Engineer: The site on imidazole glycerol phosphate synthase subunit HisH mixes aromatic and aliphatic side chains with charged ones, so a binder must cover greasy surface without stranding charges away from water.

The bacterial target is: MNKPRPILSIIDIGISNIGSVVRAFQHLGVQPDLVADAAAVEGARAIVLPGVGAFGDGMAALRDKGLVEPLREAARAGKPILGLCLGMQLLADSSEEYGSHKGLGIIPGAVVRLKPGVGERVPNIGWCDVVPHDGTRLFRDFAASTPLYFVHGYHMICANPGHVAATMSFGGGQATVAVEHGNVFGIQCHPEKSQDAGLGILDAFVSIATEHTAS

The starting 72-residue minibinder is: EDFDVTREFLARFYPLLADYLADPNRRGSRRRPRYRFPGFDDYTREELAAILRMILENDPAFRRALERALRQ

Backbone model:
């Protein structure tokens, strides 16, 4: 008899800050497992895709472990998926970061370099006010404007504006910092470094995963 | 990567990064005193490497300052 799989599985492909993410979920009372192969992804109940570093390296690591198609299948099957930081960007069709790279193509869009306005710098490092769209599931308990912590030089532009879950002001306009489509979610911030507000986002995903597993 | 080169590199990188992050034009923790900016101990080596790569790609003045510091 095998033990039941934990509610959350974190993708471990060797290019991420997994320890901090695990500790954040443990603080919320959840013990995720770490998964790195196709069978484990197929059997996962809900998936967290973290990441740091370059888009191309992240996609290469996913390909090397055979995880691209399993992740696409998990998304098509309605399995909850949360992409964190680089992991959000990998959900897109493509990125221009250090070349031209194809992504998972789970949430249509492209990852492009941030264009700073007056007084702004790239990479964007620090606390930025985030404005959720109405009806988002990850930000259901958030005030209209909530600071979250960011470290990024690139951002996702969604092909479908209905997939944008939250924005921040940047470059004289709005930059997408969260996405939602079906049970697939992405956040650009580092929730594990964003104090209580970041933990609130992770807790919302735990609730989504728990509800999905109960059905 | 040479371990000695990496150690000397980090010793030059930290002061330059600290100056970069202290720039008063940057938003965040200066506007919100109770929001602590994560320090170097709050990042893994992998995260610091990713931050460095992003800064070097996007800030030629920082790259030149780092290159000058490393030539010393």
């Amino acid at each position: 008899m095998n033990k039941p799989r934990p509610i959350l599985s974190i993708i471990d492909i060797g290019i991420s800050n997994i320890g901090s993410v695990v500790r954040a979920f443990q603080h919320l009372g959840v013990q995720p497992d770490l998964v790195a192969d196709a069978a484990a992804v197929e059997g996962a109940r809900a998936i967290v895709l973290p990441g740091v570093g370059a888009f191309g390296d992240g996609m290469a690591a996913l390909r090397d472990k055979g995880l691209v198609e399993p992740l696409r299948e998990a998304a098509r099957a309605g399995k909850p998926i949360l992409g964190l930081c680089l992991g959000m960007q990998l959900l897109a069709d493509s990125s221009e970061e250090y070349g031209s790279h194809k992504g998972l193509g789970i949430i249509p869009g492209a990852v492009v370099r941030l264009k700073p306005g007056v007084g702004e710098r790239v990479p964007n490092i620090g606390w930025c006010d985030v404005v959720p769209h109405d009806g988002t599931r990850l930000f259901r308990d958030f005030a209209a404007s909530t600071p979250l912590y960011f470290v990024h030089g690139y951002h996702m532009i969604c092909a479908n504006p209905g997939h944008v879950a939250a924005t921040m002001s940047f470059g004289g306009g709005q930059a997408t910092v969260a996405v939602e489509h079906g049970n697939v979610f992405g956040i650009q911030c580092h929730p594990e470094k964003s104090q209580d507000a970041g933990l609130g986002i992770l807790d919302a995903f735990v609730s989504i995963a728990t509800e999905h597993t109960a059905s | 990567e040479d371990f000695d080169v990496t150690r000397e590199f980090l010793a030059r990188f930290y002061p330059l990064l600290a100056d970069y992050l202290a720039d008063p034009n940057r938003r965040g923790s200066r506007r919100r005193p109770r929001y602590r900016f994560p320090g170097f101990d709050d990042y893994t080596r992998e995260e610091l490497a990713a931050i460095l790569r992003m800064i070097l790609e996007n800030d030629p003045a920082f790259r030149r300052a780092l290159e000058r510091a490393l030539r010393q």

Analyst: Every structure and outcome here is a computed prediction, not a laboratory measurement.

Engineer: The first candidate carries binder substitutions D23E and E57Q. D23 forms a salt bridge with target R121, and E57 hydrogen-bonds to target Y98 and Y154. Is it predicted to bind less or more avidly?

Analyst: About equally, so the starting design remains the incumbent. E23 keeps the bridge, while Q57 holds Y98 but loses Y154, which suggests that contact is dispensable.

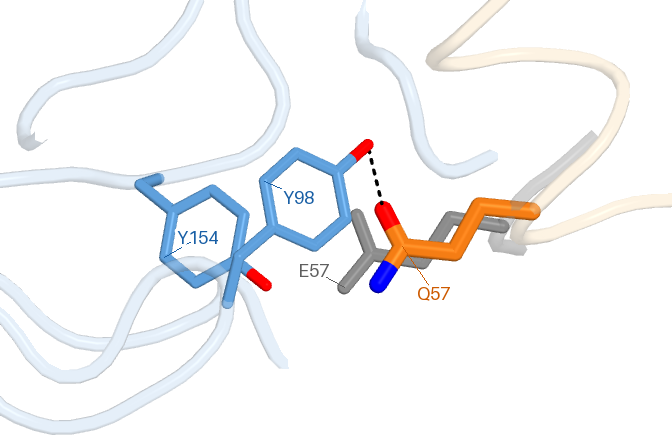
E57Q beside target Y98 and Y154, with the old side chain gray, the new one orange and target residues blue. Here and below, any dashes link polar atoms that lie close in one sampled model; the text goes by what most predictions agree on, which may be fewer bonds.

Engineer: Take R34W, E47D and M54L. R34 grazes target Q195. In helix 2, E47 engages target N17, V52 and K193, and M54 rests against target P123 and H152. How is the computed favourability of binding affected?

Analyst: It drops sharply, and no reliable pose emerges. The shorter aspartate may miss its partners, but no substitution can be singled out.

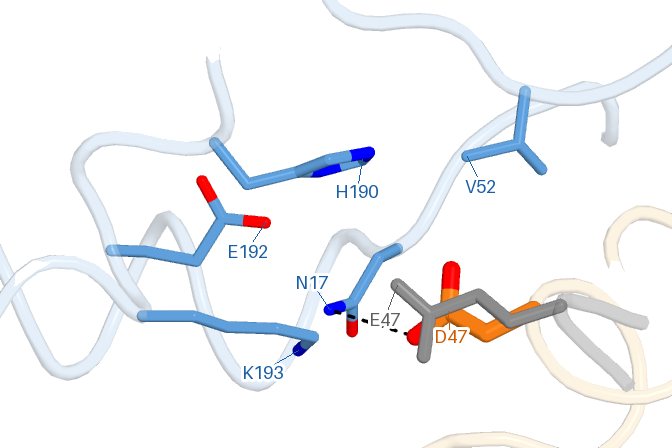
E47D amid target N17, V52, E192 and K193.

Engineer: Binder loop residue Y43 hydrogen-bonds to target Y149 and leans on K193. Is predicted binding worse or better with Y43Q?

Analyst: Far worse, with no dependable placement. Glutamine can still hydrogen-bond, so losing the ring is the likely cost.

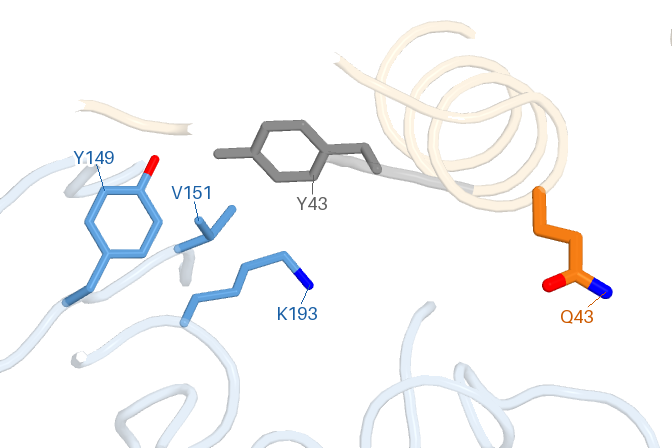
Y43Q overlaid on the earlier pose, near target Y149, V151 and K193.

Engineer: With G28D and I51D, where G28 brushes target W127 and I51 meets target V151, is binding expected to be less or more avid?

Analyst: Much less, and the pose is uncertain. A carboxylate against valine is plausibly costly, though G28D could contribute.

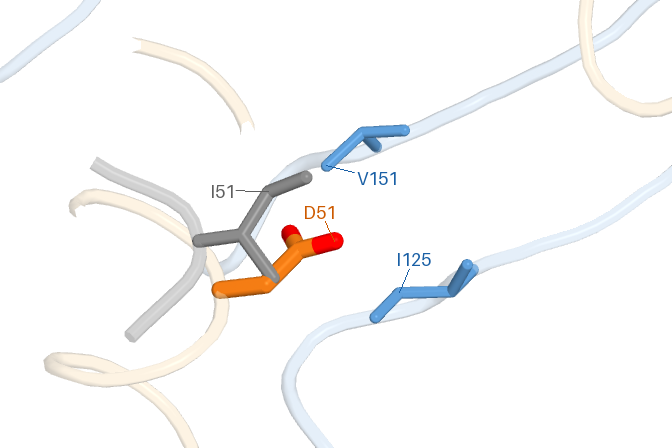
I51D overlaid on the earlier pose, near target I125 and V151.

Engineer: Y20, in binder helix 1, lies against target R121. What does Y20F do to the modelled favourability of binding?

Analyst: It goes down. The hydroxyl seems to matter, but without a trustworthy pose the contacts don't say why.

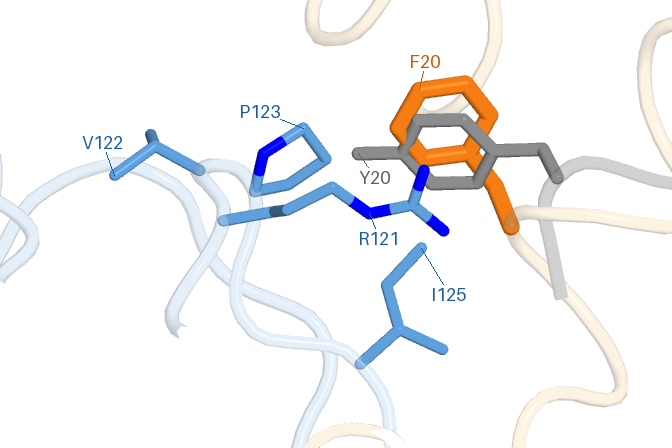
Y20F overlaid on the earlier pose, near target R121 and P123.

Engineer: Consider N25Q, P38L and Y43F. N25 skims target G119, while P38 and Y43 both contact target Y149 and K193. Is predicted binding worse or better?

Analyst: Better, and this becomes the incumbent. Q25 grazes target R121, L38 keeps proline's partners, and F43 trades the hydrogen bond for added packing against target V151. A nonpolar ring may suit this patch, though the credit can't be divided.

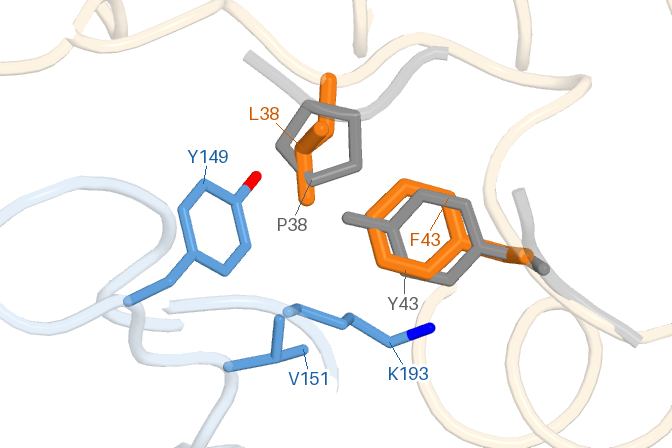
Y43F and P38L against target Y149, V151 and K193.

Engineer: G28R and M54E replace the glycine near target W127 and the methionine on target P123 and H152. Is modelled binding less or more avid?

Analyst: Far less, with no convincing pose. Either new charge could be responsible.

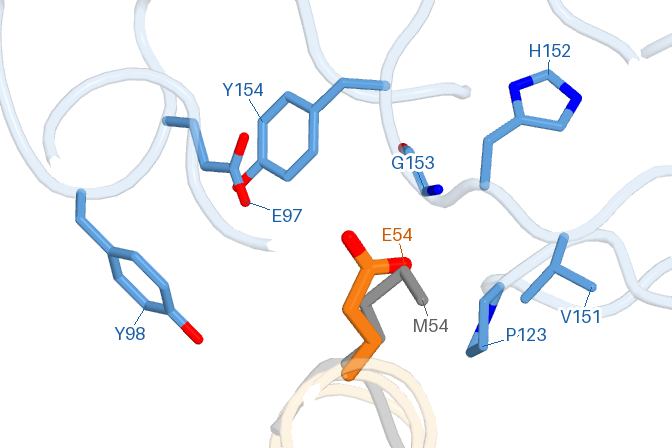
M54E among target Y98, P123 and H152.

Engineer: How does M54E alone, at that same contact, affect computed favourability?

Analyst: It falls steeply, again without a settled pose, so M54E suffices for the damage. Burying a charge where methionine packed is the probable reason.

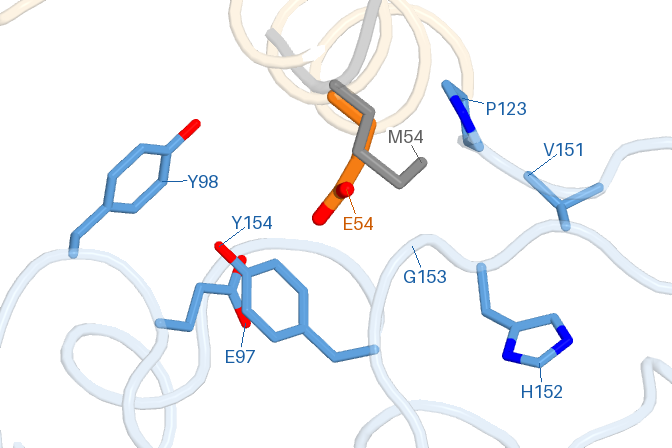
M54E near target E97, P123, V151 and H152.

Engineer: What about R34H, M54I and D59Q? R34 brushes target Q195, M54 covers P123 and H152, and binder D59 pairs with target R121. Is predicted binding worse or better?

Analyst: Much worse, and the placement is unresolved. Branched isoleucine may fit poorly where flexible methionine sits, but losing the charge pair could also matter.

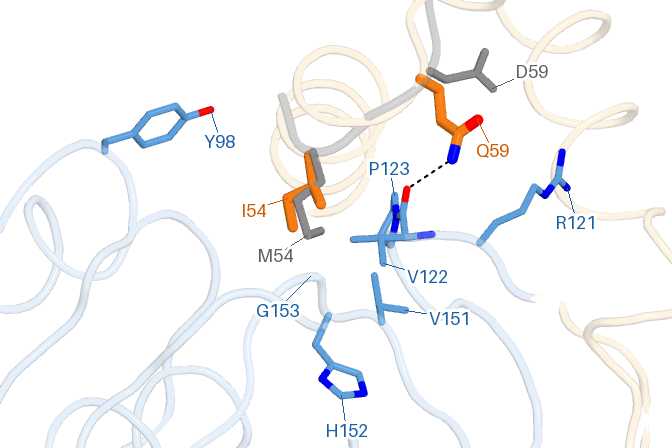
M54I and D59Q with target R121, P123 and H152.

Engineer: In helix 1, P24A and G28R replace a proline with no steady contact and the glycine near target W127. Is this candidate expected to bind less or more avidly?

Analyst: More avidly, and both carry forward. A24 touches target I125. R28 forms a salt bridge with target E120, hydrogen-bonds to N124 and lies along I125, G126, C128 and F170. That reach probably helps, and M54E may have masked it earlier, though removing a helical proline could help too.

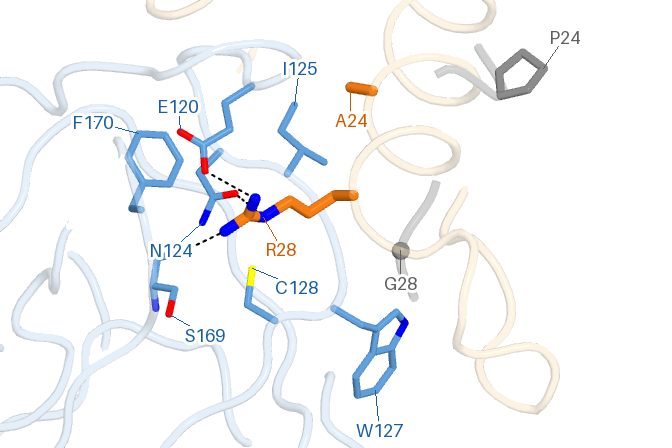
G28R and P24A with target E120, N124, I125 and F170.

Engineer: Binder loop residue S29 touches target W127 and hydrogen-bonds to its backbone. How does S29K affect predicted favourability?

Analyst: It goes up, giving a new incumbent. K29 loses that hydrogen bond but lies across target W127 and P147 and pairs with D129. Lysine's greasy stem and charged tip appear to match this surface.

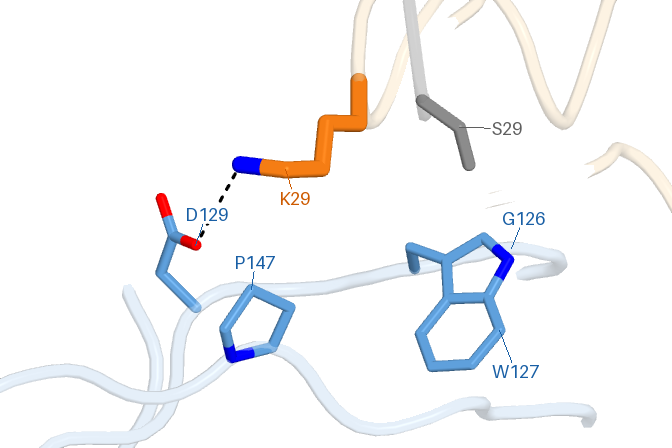
S29K beside target W127, D129 and P147.

Engineer: D59E lengthens the binder loop acid that pairs with target R121. Is modelled binding worse or better?

Analyst: Worse. E59 only skims target R121 and V122, and binder R28 loses its bridge to target E120. The charge is unchanged, so geometry is the likely problem.

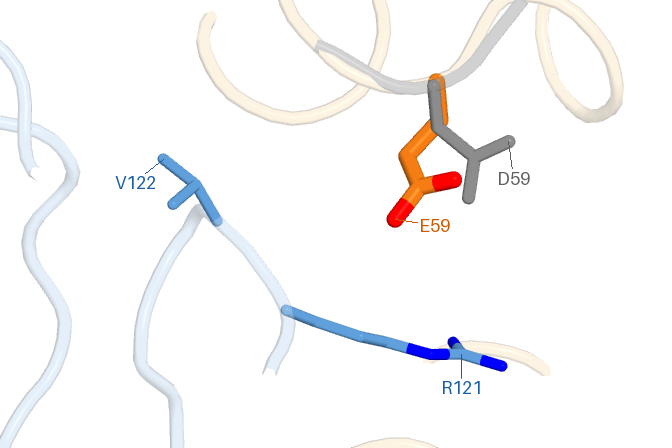
D59E beside target R121 and V122.

Engineer: Now R7Y, R12E and F43Y. Neither arginine has a steady target contact, and F43 sits against target Y149, V151 and K193. Is predicted binding less or more avid?

Analyst: Far less. Y43 regains its hydrogen bond to Y149, and Y7 and E12 stay off the interface, but binder R28 and K29 lose packing on target F170 and W127 respectively. The hydroxyl or the altered charge of helix 1 could be responsible.

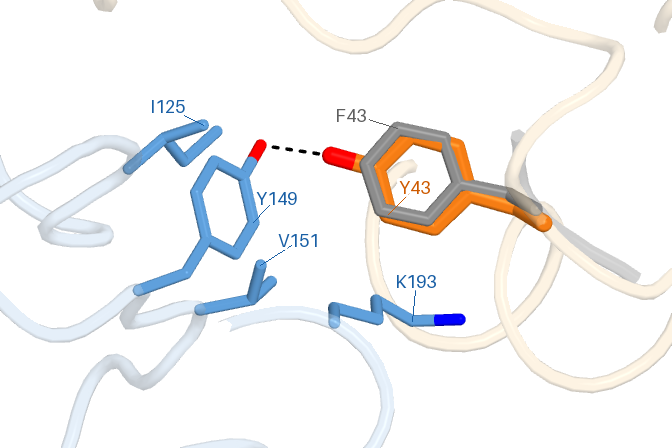
F43Y against target Y149, V151 and K193.

Engineer: K29V and Y35I change loop residues that both cover target W127 and P147, with K29 also bridging to D129. What happens to computed favourability?

Analyst: It drops greatly. I35 keeps both partners, but V29 keeps only W127. Binder R32 picks up D129, which apparently can't make up for losing lysine's reach, the ring, or both.

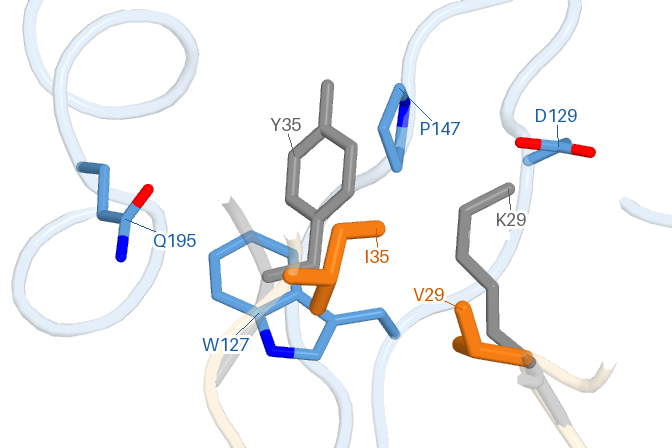
Y35I and K29V with target W127, D129 and P147.

Engineer: Is predicted binding worse or better with L21F and Y35L? L21 rests on target I125, and Y35 on W127 and P147.

Analyst: Far worse. F21 leaves I125 and merely brushes target Y149, while L35 retains tyrosine's partners. Both candidates lacking that ring fare badly, although neither isolates its role.

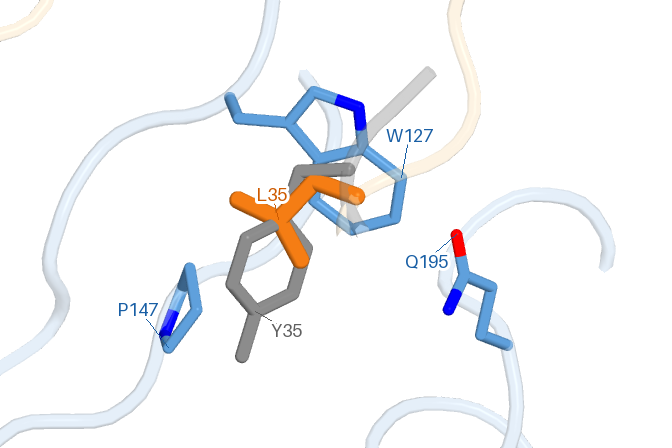
Y35L near target W127, P147 and Q195.

Engineer: Take D23E and A24L. D23 pairs with target R121, and A24 now only grazes R121 and I125. Is binding expected to be less or more avid?

Analyst: Less. L24 presses against both, but E23 loses the bridge, and binder Y20 and Q25 lose contacts. Since D23E is tolerated in an earlier candidate, crowding by leucine is plausible, though the background differs.

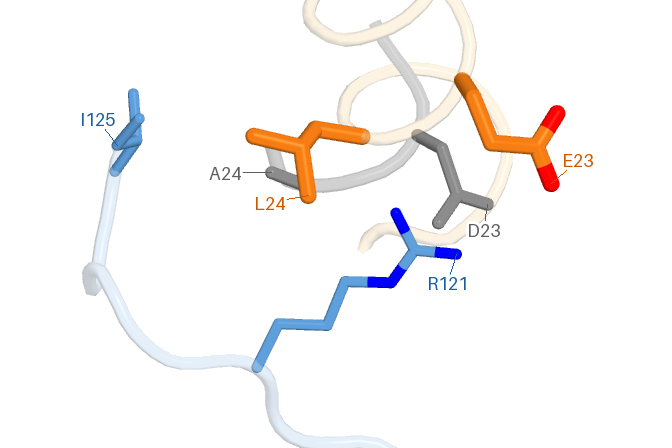
A24L and D23E beside target R121 and I125.

Engineer: Which design is best overall?

Analyst: The one carrying P24A, N25Q, G28R, S29K, P38L and Y43F. It has a confidently modelled interface and is predicted to bind far better than the start.

Its sequence is: EDFDVTREFLARFYPLLADYLADAQRRRKRRRPRYRFLGFDDFTREELAAILRMILENDPAFRRALERALRQ

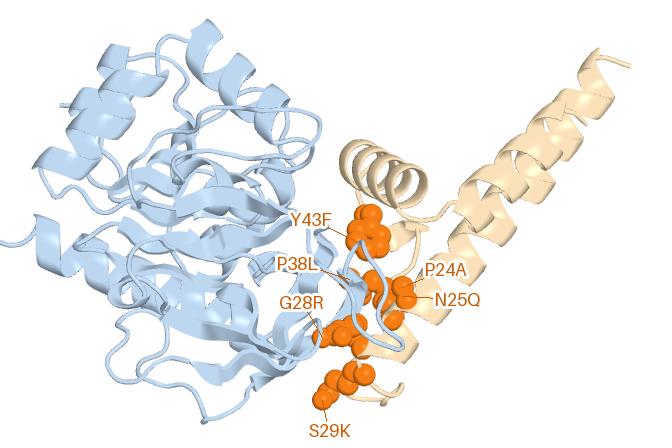
The whole complex, with the target pale blue, the binder pale orange and side chains that differ from the start as orange spheres.

Engineer: What does this target want from a binder?

Analyst: The predictions favour nonpolar packing: binder L38 and F43 on target Y149 and K193, I51 on target V151, M54 on target P123 and H152, and L21 on target I125. They also favour long cations at binder positions 28 and 29, reaching target E120 and D129, and short aspartates at 59 and perhaps 23, facing target R121. Tyrosine is preferred at binder position 20 and possibly 35, as is glutamate, tentatively, at 47.

The clearest warnings come from lone substitutions: avoid an acid at 54, glutamine in place of the ring at 43, a longer acid at 59 and loss of the hydroxyl at 20. Apart from the gain with K29, the other preferences rest on grouped substitutions and are less certain.